# Nanobody contacts with the helices and N-terminal segment of YbaQ

A helical tryptophan lies among the hydrophobic residues of the site studied here on YbaQ, a putative bacterial HTH-type transcriptional regulator. All structures and binding effects below were predicted by computation, and none was measured.

Target sequence: MSETDTRVSHPGLILKASFMDPLGISINRLARLIHVPPNRISAIVNGKRAITADTALRLERFFGIAAKNWMHLQADYDLDVERRESWLKIAASITPGNKKA

Starting nanobody: QVQLVESGGGSVQAGGSLRLSCAASGQTSRILMMGWFRQAPGKEREGVAALLPLSGYTYYADSVKGRFTVSLDNAKNTVYLQMNSLKPEDTALYYCAASFRFNNNLLNPNVYSYWGQGTQVTVSA

Backbone model:
Amino acid sequence: MSETDTRVSHPGLILKASFMDPLGISINRLARLIHVPPNRISAIVNGKRAITADTALRLERFFGIAAKNWMHLQADYDLDVERRESWLKIAASITPGNKKA
Amino acid sequence: QVQLVESGGGSVQAGGSLRLSCAASGQTSRILMMGWFRQAPGKEREGVAALLPLSGYTYYADSVKGRFTVSLDNAKNTVYLQMNSLKPEDTALYYCAASFRFNNNLLNPNVYSYWGQGTQVTVSA
């Protein structure tokens, strides 16, 4: 198993695999049912767009899973990506508040 | 912190059935993935079945699909593995695992952070 397999996955993969695919719901059909543009759903399931609070509430209404769970999954993904991409720069520029002598 | 305790292992003849249980305690509301893994002597640990508690979604290794069923009792924080039509090649030490992080490789043991000590399943011809 490669170390890339341990990265946090985009929550759009859960939307696709756990909700849309078992019900046979296409990108276009879900978009119509929750009143968003189809390209929003497409970008989310392909990991290119965040699940926003607006989308999370629409998914809660349609699928019944509380919106905060979508937001939690998205936050974990965002932090995983940002830490990987930016941590060295962030840490280099900020003095920890608990280590001043 | 989550603690996982497996039970229900034992010996059966081929064609028999067993039900494994995994009781979770501690910060169980944070669990995003649960899985069953197995390791036979001299082999690598391999994924058997996984469950996403949020949706109830289940996923199975091809070798057990149709024979094994994973389920969750939220009230008891317990995951079950119902194993039917058991074969000698199912003989292994079975582990329950959990993760607080989502990764789409549901049967990859490296994405799971919490592990039980295992329960032995032996299937004789």

Residues are numbered sequentially along each chain, without an antibody numbering scheme. Every change was made in the nanobody, and each variant was compared with the working design, the best found up to that point.

## CDR2 and the target helices

Y57L replaced a CDR2 tyrosine that rested against target A17 and S18. The change was predicted to weaken binding and was dropped. Leucine reached only S18, so the lost A17 contact may account for the difference.

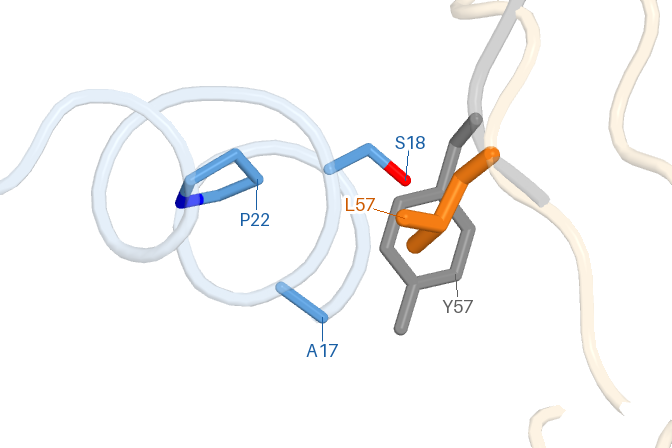
Y57L beside target A17, S18 and P22, with the old side chain in gray, the new one in orange and target residues in blue. Only one of the repeated predictions is pictured each time, with dashes for its possible hydrogen bonds; the text counts only contacts that most of the models share.

S55F enlarged a CDR2 serine whose only partner was target F19. Predicted binding strengthened, and this became the working design. The ring contacted target I14, F19, I65, N69, W70 and L73, probably filling a largely hydrophobic pocket that serine had left empty. Binder L52 also reached I14, L54 formed a backbone hydrogen bond to N69, and F102 exchanged L13 for L73, while Y57 lost A17.

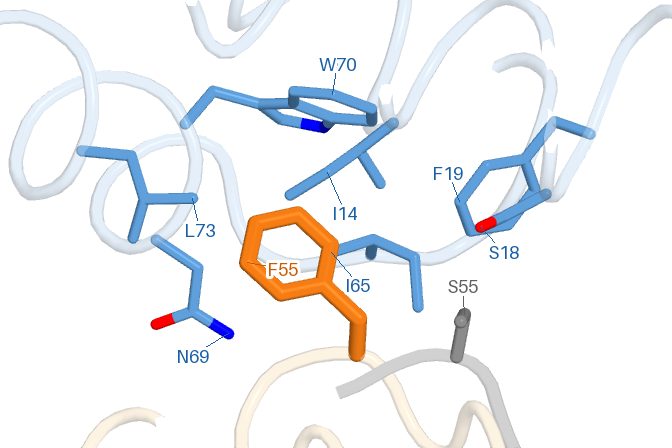
S55F among target I14, S18, F19, I65, N69, W70 and L73.

## Contacts across the CDR loops

L32F+Y57E+N104I altered all three loops. Binder L32 had touched target L73, Y57 had touched S18, and N104 had lain against L13 with a backbone hydrogen bond to S9. The variant was predicted to weaken binding greatly. The nanobody adopted a different pose, with F32 against target S18 and F19, E57 hydrogen-bonded to N69, and I104 against L23. No single change could be blamed for the move.

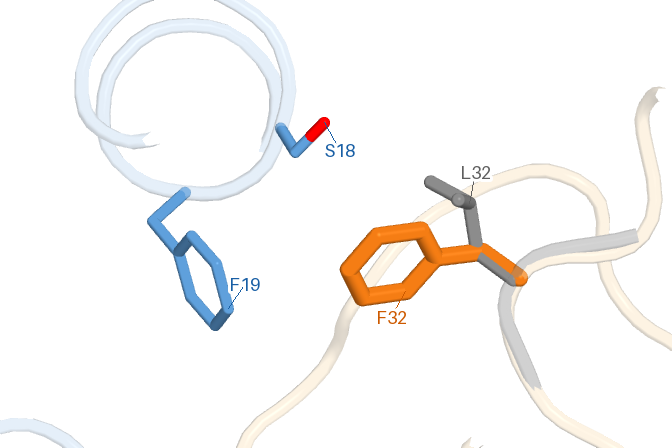
L32F near target S18 and F19, with the old binder laid onto the new pose.

L32Q+F102D+N104Y again changed L32 and N104, along with F102, which contacted target S9, I14 and L73 and shared a main-chain hydrogen bond with S9. Predicted binding was far weaker. No reliable pose emerged, so new contacts could not be assigned. Placing a carboxylate beside hydrophobic I14 and L73 was one plausible cost.

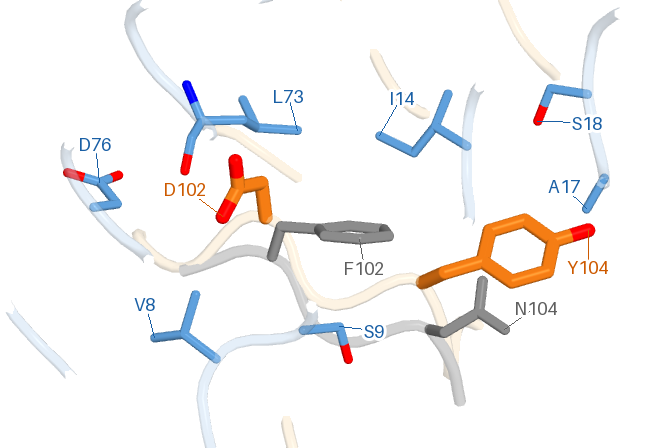
F102D+N104Y laid onto the earlier design's pose, near target V8, S9, I14, A17, S18, L73 and D76.

R101G removed a CDR3 side chain that lay against target V8 and formed a salt bridge with D80. This alone was predicted to weaken binding sharply. Glycine only grazed target D76. The loss of packing and charge pairing likely contributed, as perhaps did a more flexible loop.

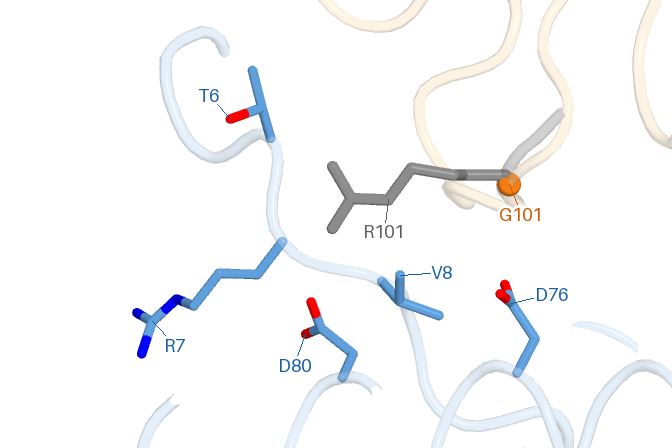
R101G near target T6, R7, V8, D76 and D80.

F55S+Y57R+F102Y changed the pocket-filling ring, the tyrosine beside target S18, and the CDR3 ring against S9, I14 and L73. A large weakening of binding was predicted. The pose shifted, leaving S55 against target S18 and F19 and R57 against P22. Y102 kept its S9 and I14 contacts but lost L73, and binder L54 traded its N69 hydrogen bond for contact with I65. The emptied pocket was a likely cause, though not an isolated one.

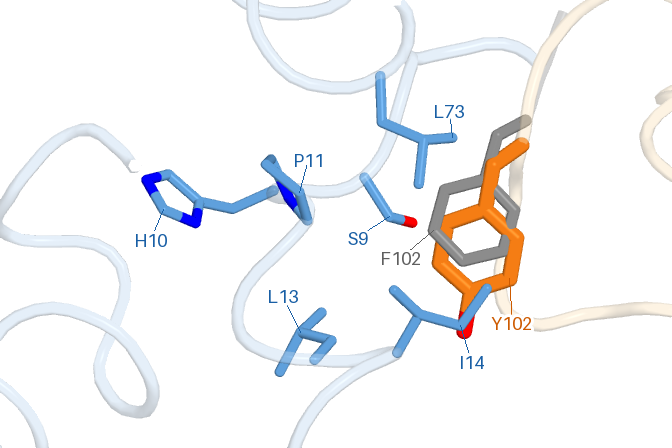
F102Y beside target S9, H10, P11, L13, I14 and L73.

## CDR3 and the N-terminal segment

F100P replaced a residue that only brushed target D76. Predicted binding was essentially unchanged, and the working design was retained. Proline made the same marginal contact, suggesting that this side chain contributed little to the interface.

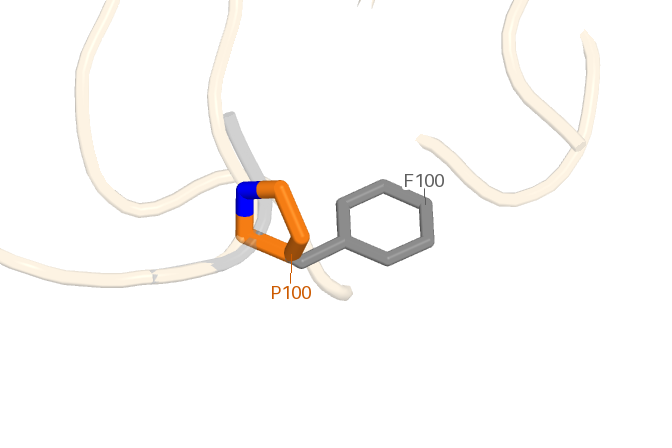
F100P, with no target residue close enough to be drawn.

N103L replaced an asparagine hydrogen-bonded to the backbone of target D5 and R7. The change was predicted to weaken binding substantially. Leucine touched only V8, while binder N104 lost target L13 and L32 gained H72. One nonpolar contact apparently did not make up for the missing hydrogen bonds.

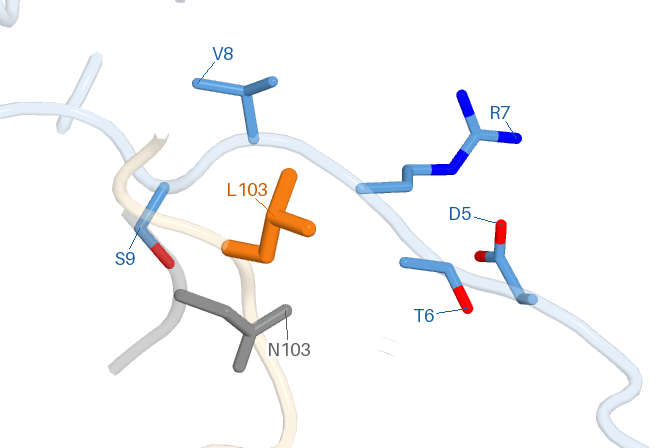
N103L along target D5, T6, R7, V8 and S9.

## The surroundings of target S18

F55S+Y57R+N104G changed the pocket ring, the tyrosine on target S18, and the asparagine contacting S9 and L13. Binding was predicted to weaken greatly. S55 touched only target F19, R57 hydrogen-bonded to the A17 backbone, and G104 kept the S9 bond without L13. The contacts that binder L52, L54 and F102 had gained with S55F disappeared, again implicating the vacated pocket.

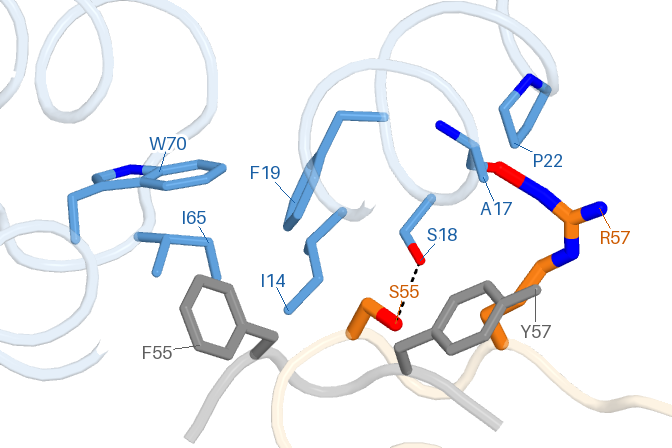
F55S+Y57R near target I14, A17, S18, F19, P22, I65 and W70.

Y57G removed the tyrosine side chain, whose only remaining partner was target S18. It was predicted to strengthen binding and was carried forward. Glycine hardly reached S18, but binder Y59 now hydrogen-bonded to it. With F55 in place and the A17 contact already gone, removing bulk may have let the loop settle. The earlier Y57L had been tested without F55.

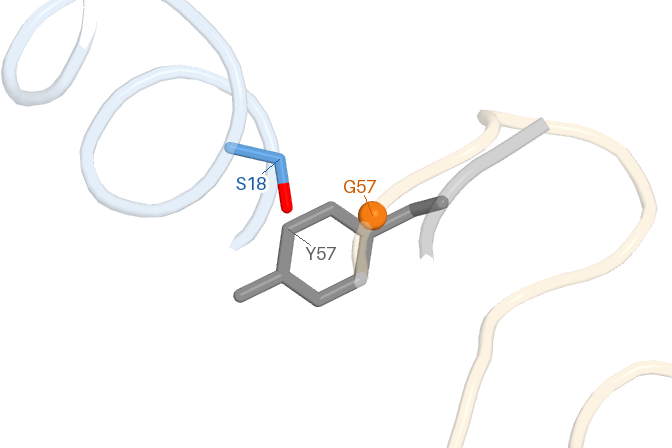
Y57G beside target S18.

## The surroundings of target S9

L54I+F102I+N103F altered the leucine contacting and hydrogen-bonded to target N69, the ring against S9, I14 and L73, and the asparagine bonded to D5 and R7. Together they were predicted to strengthen binding, giving a new working design. I54 only skimmed target I65 and N69, while I102 kept I14, L73 and the main-chain bond to S9. F103 lay along T6, R7 and V8 and made a backbone hydrogen bond to S9.

Binder G56 and N104 gained backbone bonds to target S18 and R7, respectively, and R101 contacted D76 instead of forming the D80 salt bridge. The L32 contact with target L73 and the Y59 bond to S18 were lost. A closer fit along the N-terminal segment may explain the gain, but the three contributions were not separated.

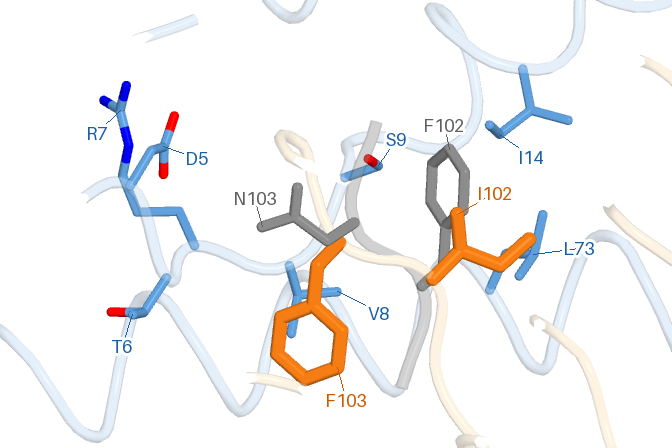
F102I+N103F beside target D5, T6, R7, V8, S9, I14 and L73.

R101K+I102R+F103Y changed consecutive residues that contacted target V8 and D76, then S9, I14 and L73, then T6 through S9. Weaker binding was predicted. K101 made only faint contact with its partners, R102 added a hydrogen bond to S9 but lost L73, and Y103 preserved the phenylalanine's contacts. Poorer packing at 101 and 102 was the likeliest explanation.

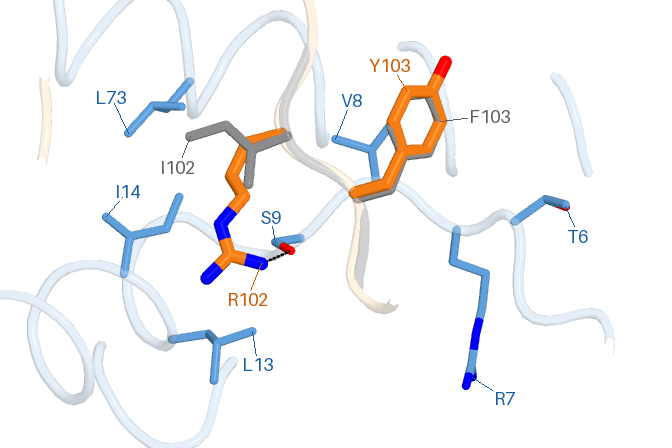
I102R+F103Y beside target T6, R7, V8, S9, L13, I14 and L73.

## The hydrophobic pocket and its margins

L52E replaced a leucine resting on target I14. It was predicted to weaken binding. Glutamate still touched I14, and both it and binder Y59 hydrogen-bonded to target S18, while G56 lost its bond there. The new bonds may not have repaid the cost of placing a charge against a hydrophobic surface.

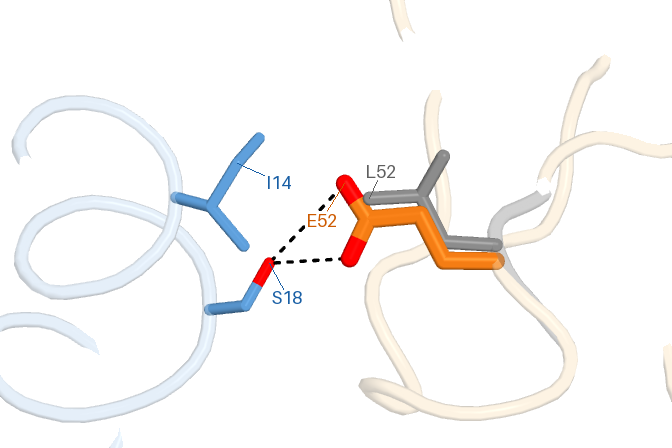
L52E beside target I14 and S18.

F55I exchanged the ring contacting target I14, F19, I65, N69, W70 and L73 for a branched aliphatic side chain. Predicted binding weakened severely. Isoleucine reached only F19, suggesting that the pocket called for the ring's length and shape as well as hydrophobicity.

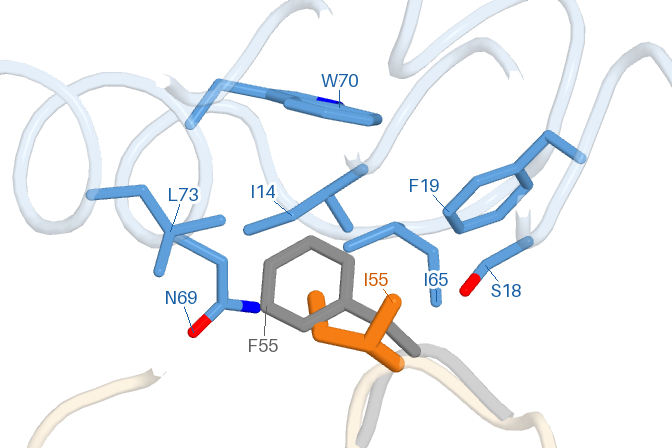
F55I among target I14, S18, F19, I65, N69, W70 and L73.

I54L+F55Y+G56S changed the residue skimming target I65 and N69, the pocket ring, and the glycine bonded to S18. The combination was predicted to weaken binding. L54 only grazed I65, Y55 kept I14, F19 and L73 but lost I65, N69 and W70, and S56 lacked the S18 bond. The tyrosine hydroxyl may have hindered entry into the pocket, although its neighbors could also have disturbed the loop.

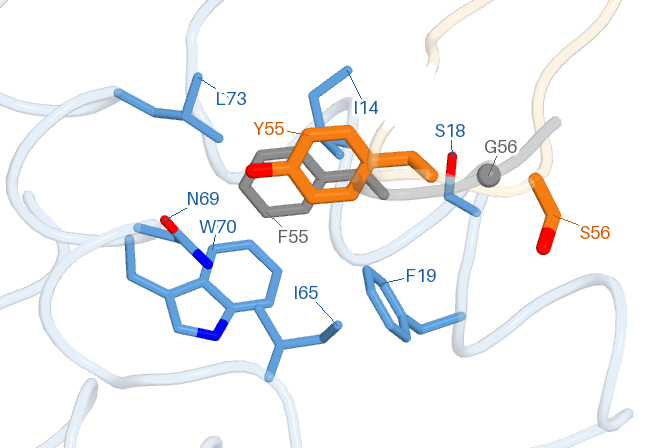
F55Y+G56S near target I14, S18, F19, I65, N69, W70 and L73.

L52R+F103Y+V111P changed residues contacting target I14, T6 through S9, and T6, respectively. The variant was predicted to weaken binding greatly. R52 kept I14 and hydrogen-bonded to S18, Y103 preserved the existing contacts, and P111 had no consistent partner. Binder F55, N104 and N105 gained bonds to target S18, T4 and D5, respectively, but R101 lost V8, and N105 and N108 lost bonds to the S2 and E3 backbones. A charge beside I14 or a proline-distorted CDR3 could have been responsible.

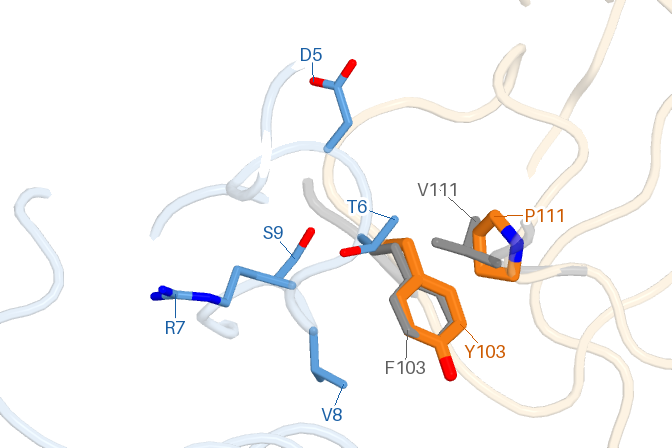
F103Y+V111P near target D5, T6, R7, V8 and S9.

## What the predictions favor

The best design carried L54I+S55F+Y57G+F102I+N103F. It had a confidently modelled interface and was predicted to bind far more strongly than the starting nanobody.

Final nanobody: QVQLVESGGGSVQAGGSLRLSCAASGQTSRILMMGWFRQAPGKEREGVAALLPIFGGTYYADSVKGRFTVSLDNAKNTVYLQMNSLKPEDTALYYCAASFRIFNNLLNPNVYSYWGQGTQVTVSA

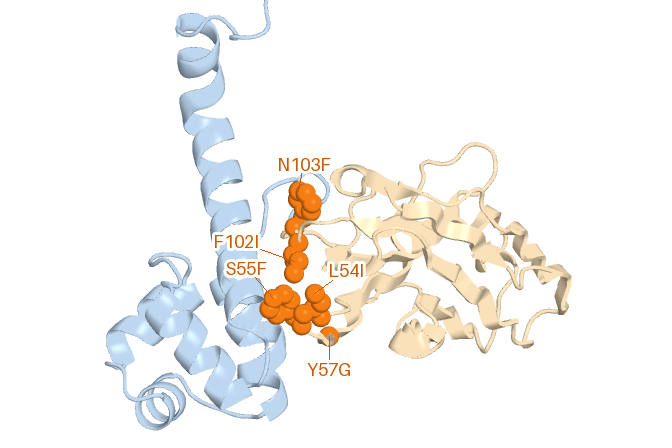
The final complex, with the target in pale blue, the binder in pale orange and side chains that differ from the start as orange spheres.

On the helices, the predictions favor phenylalanine at binder position 55, reaching target F19, W70 and their neighbors. They also favor nonpolar side chains at 52 against I14 and at 102 against I14 and L73, with glycine at 57 and, less certainly, at 56.

Along the N-terminal segment, they favor arginine at binder position 101 and backbone hydrogen bonds from 102 through 104 to target S9 and R7. Phenylalanine at 103 and isoleucine at 102 were supported only in combination with L54I. Binder N104, N105 and N108 supplied hydrogen bonds to this segment, and V111 covered target T6.

The predictions argue against serine or isoleucine at 55, glycine at 101, leucine at 103, and charged side chains beside target I14. New hydrogen bonds were a poor guide when they came at the expense of hydrophobic fit.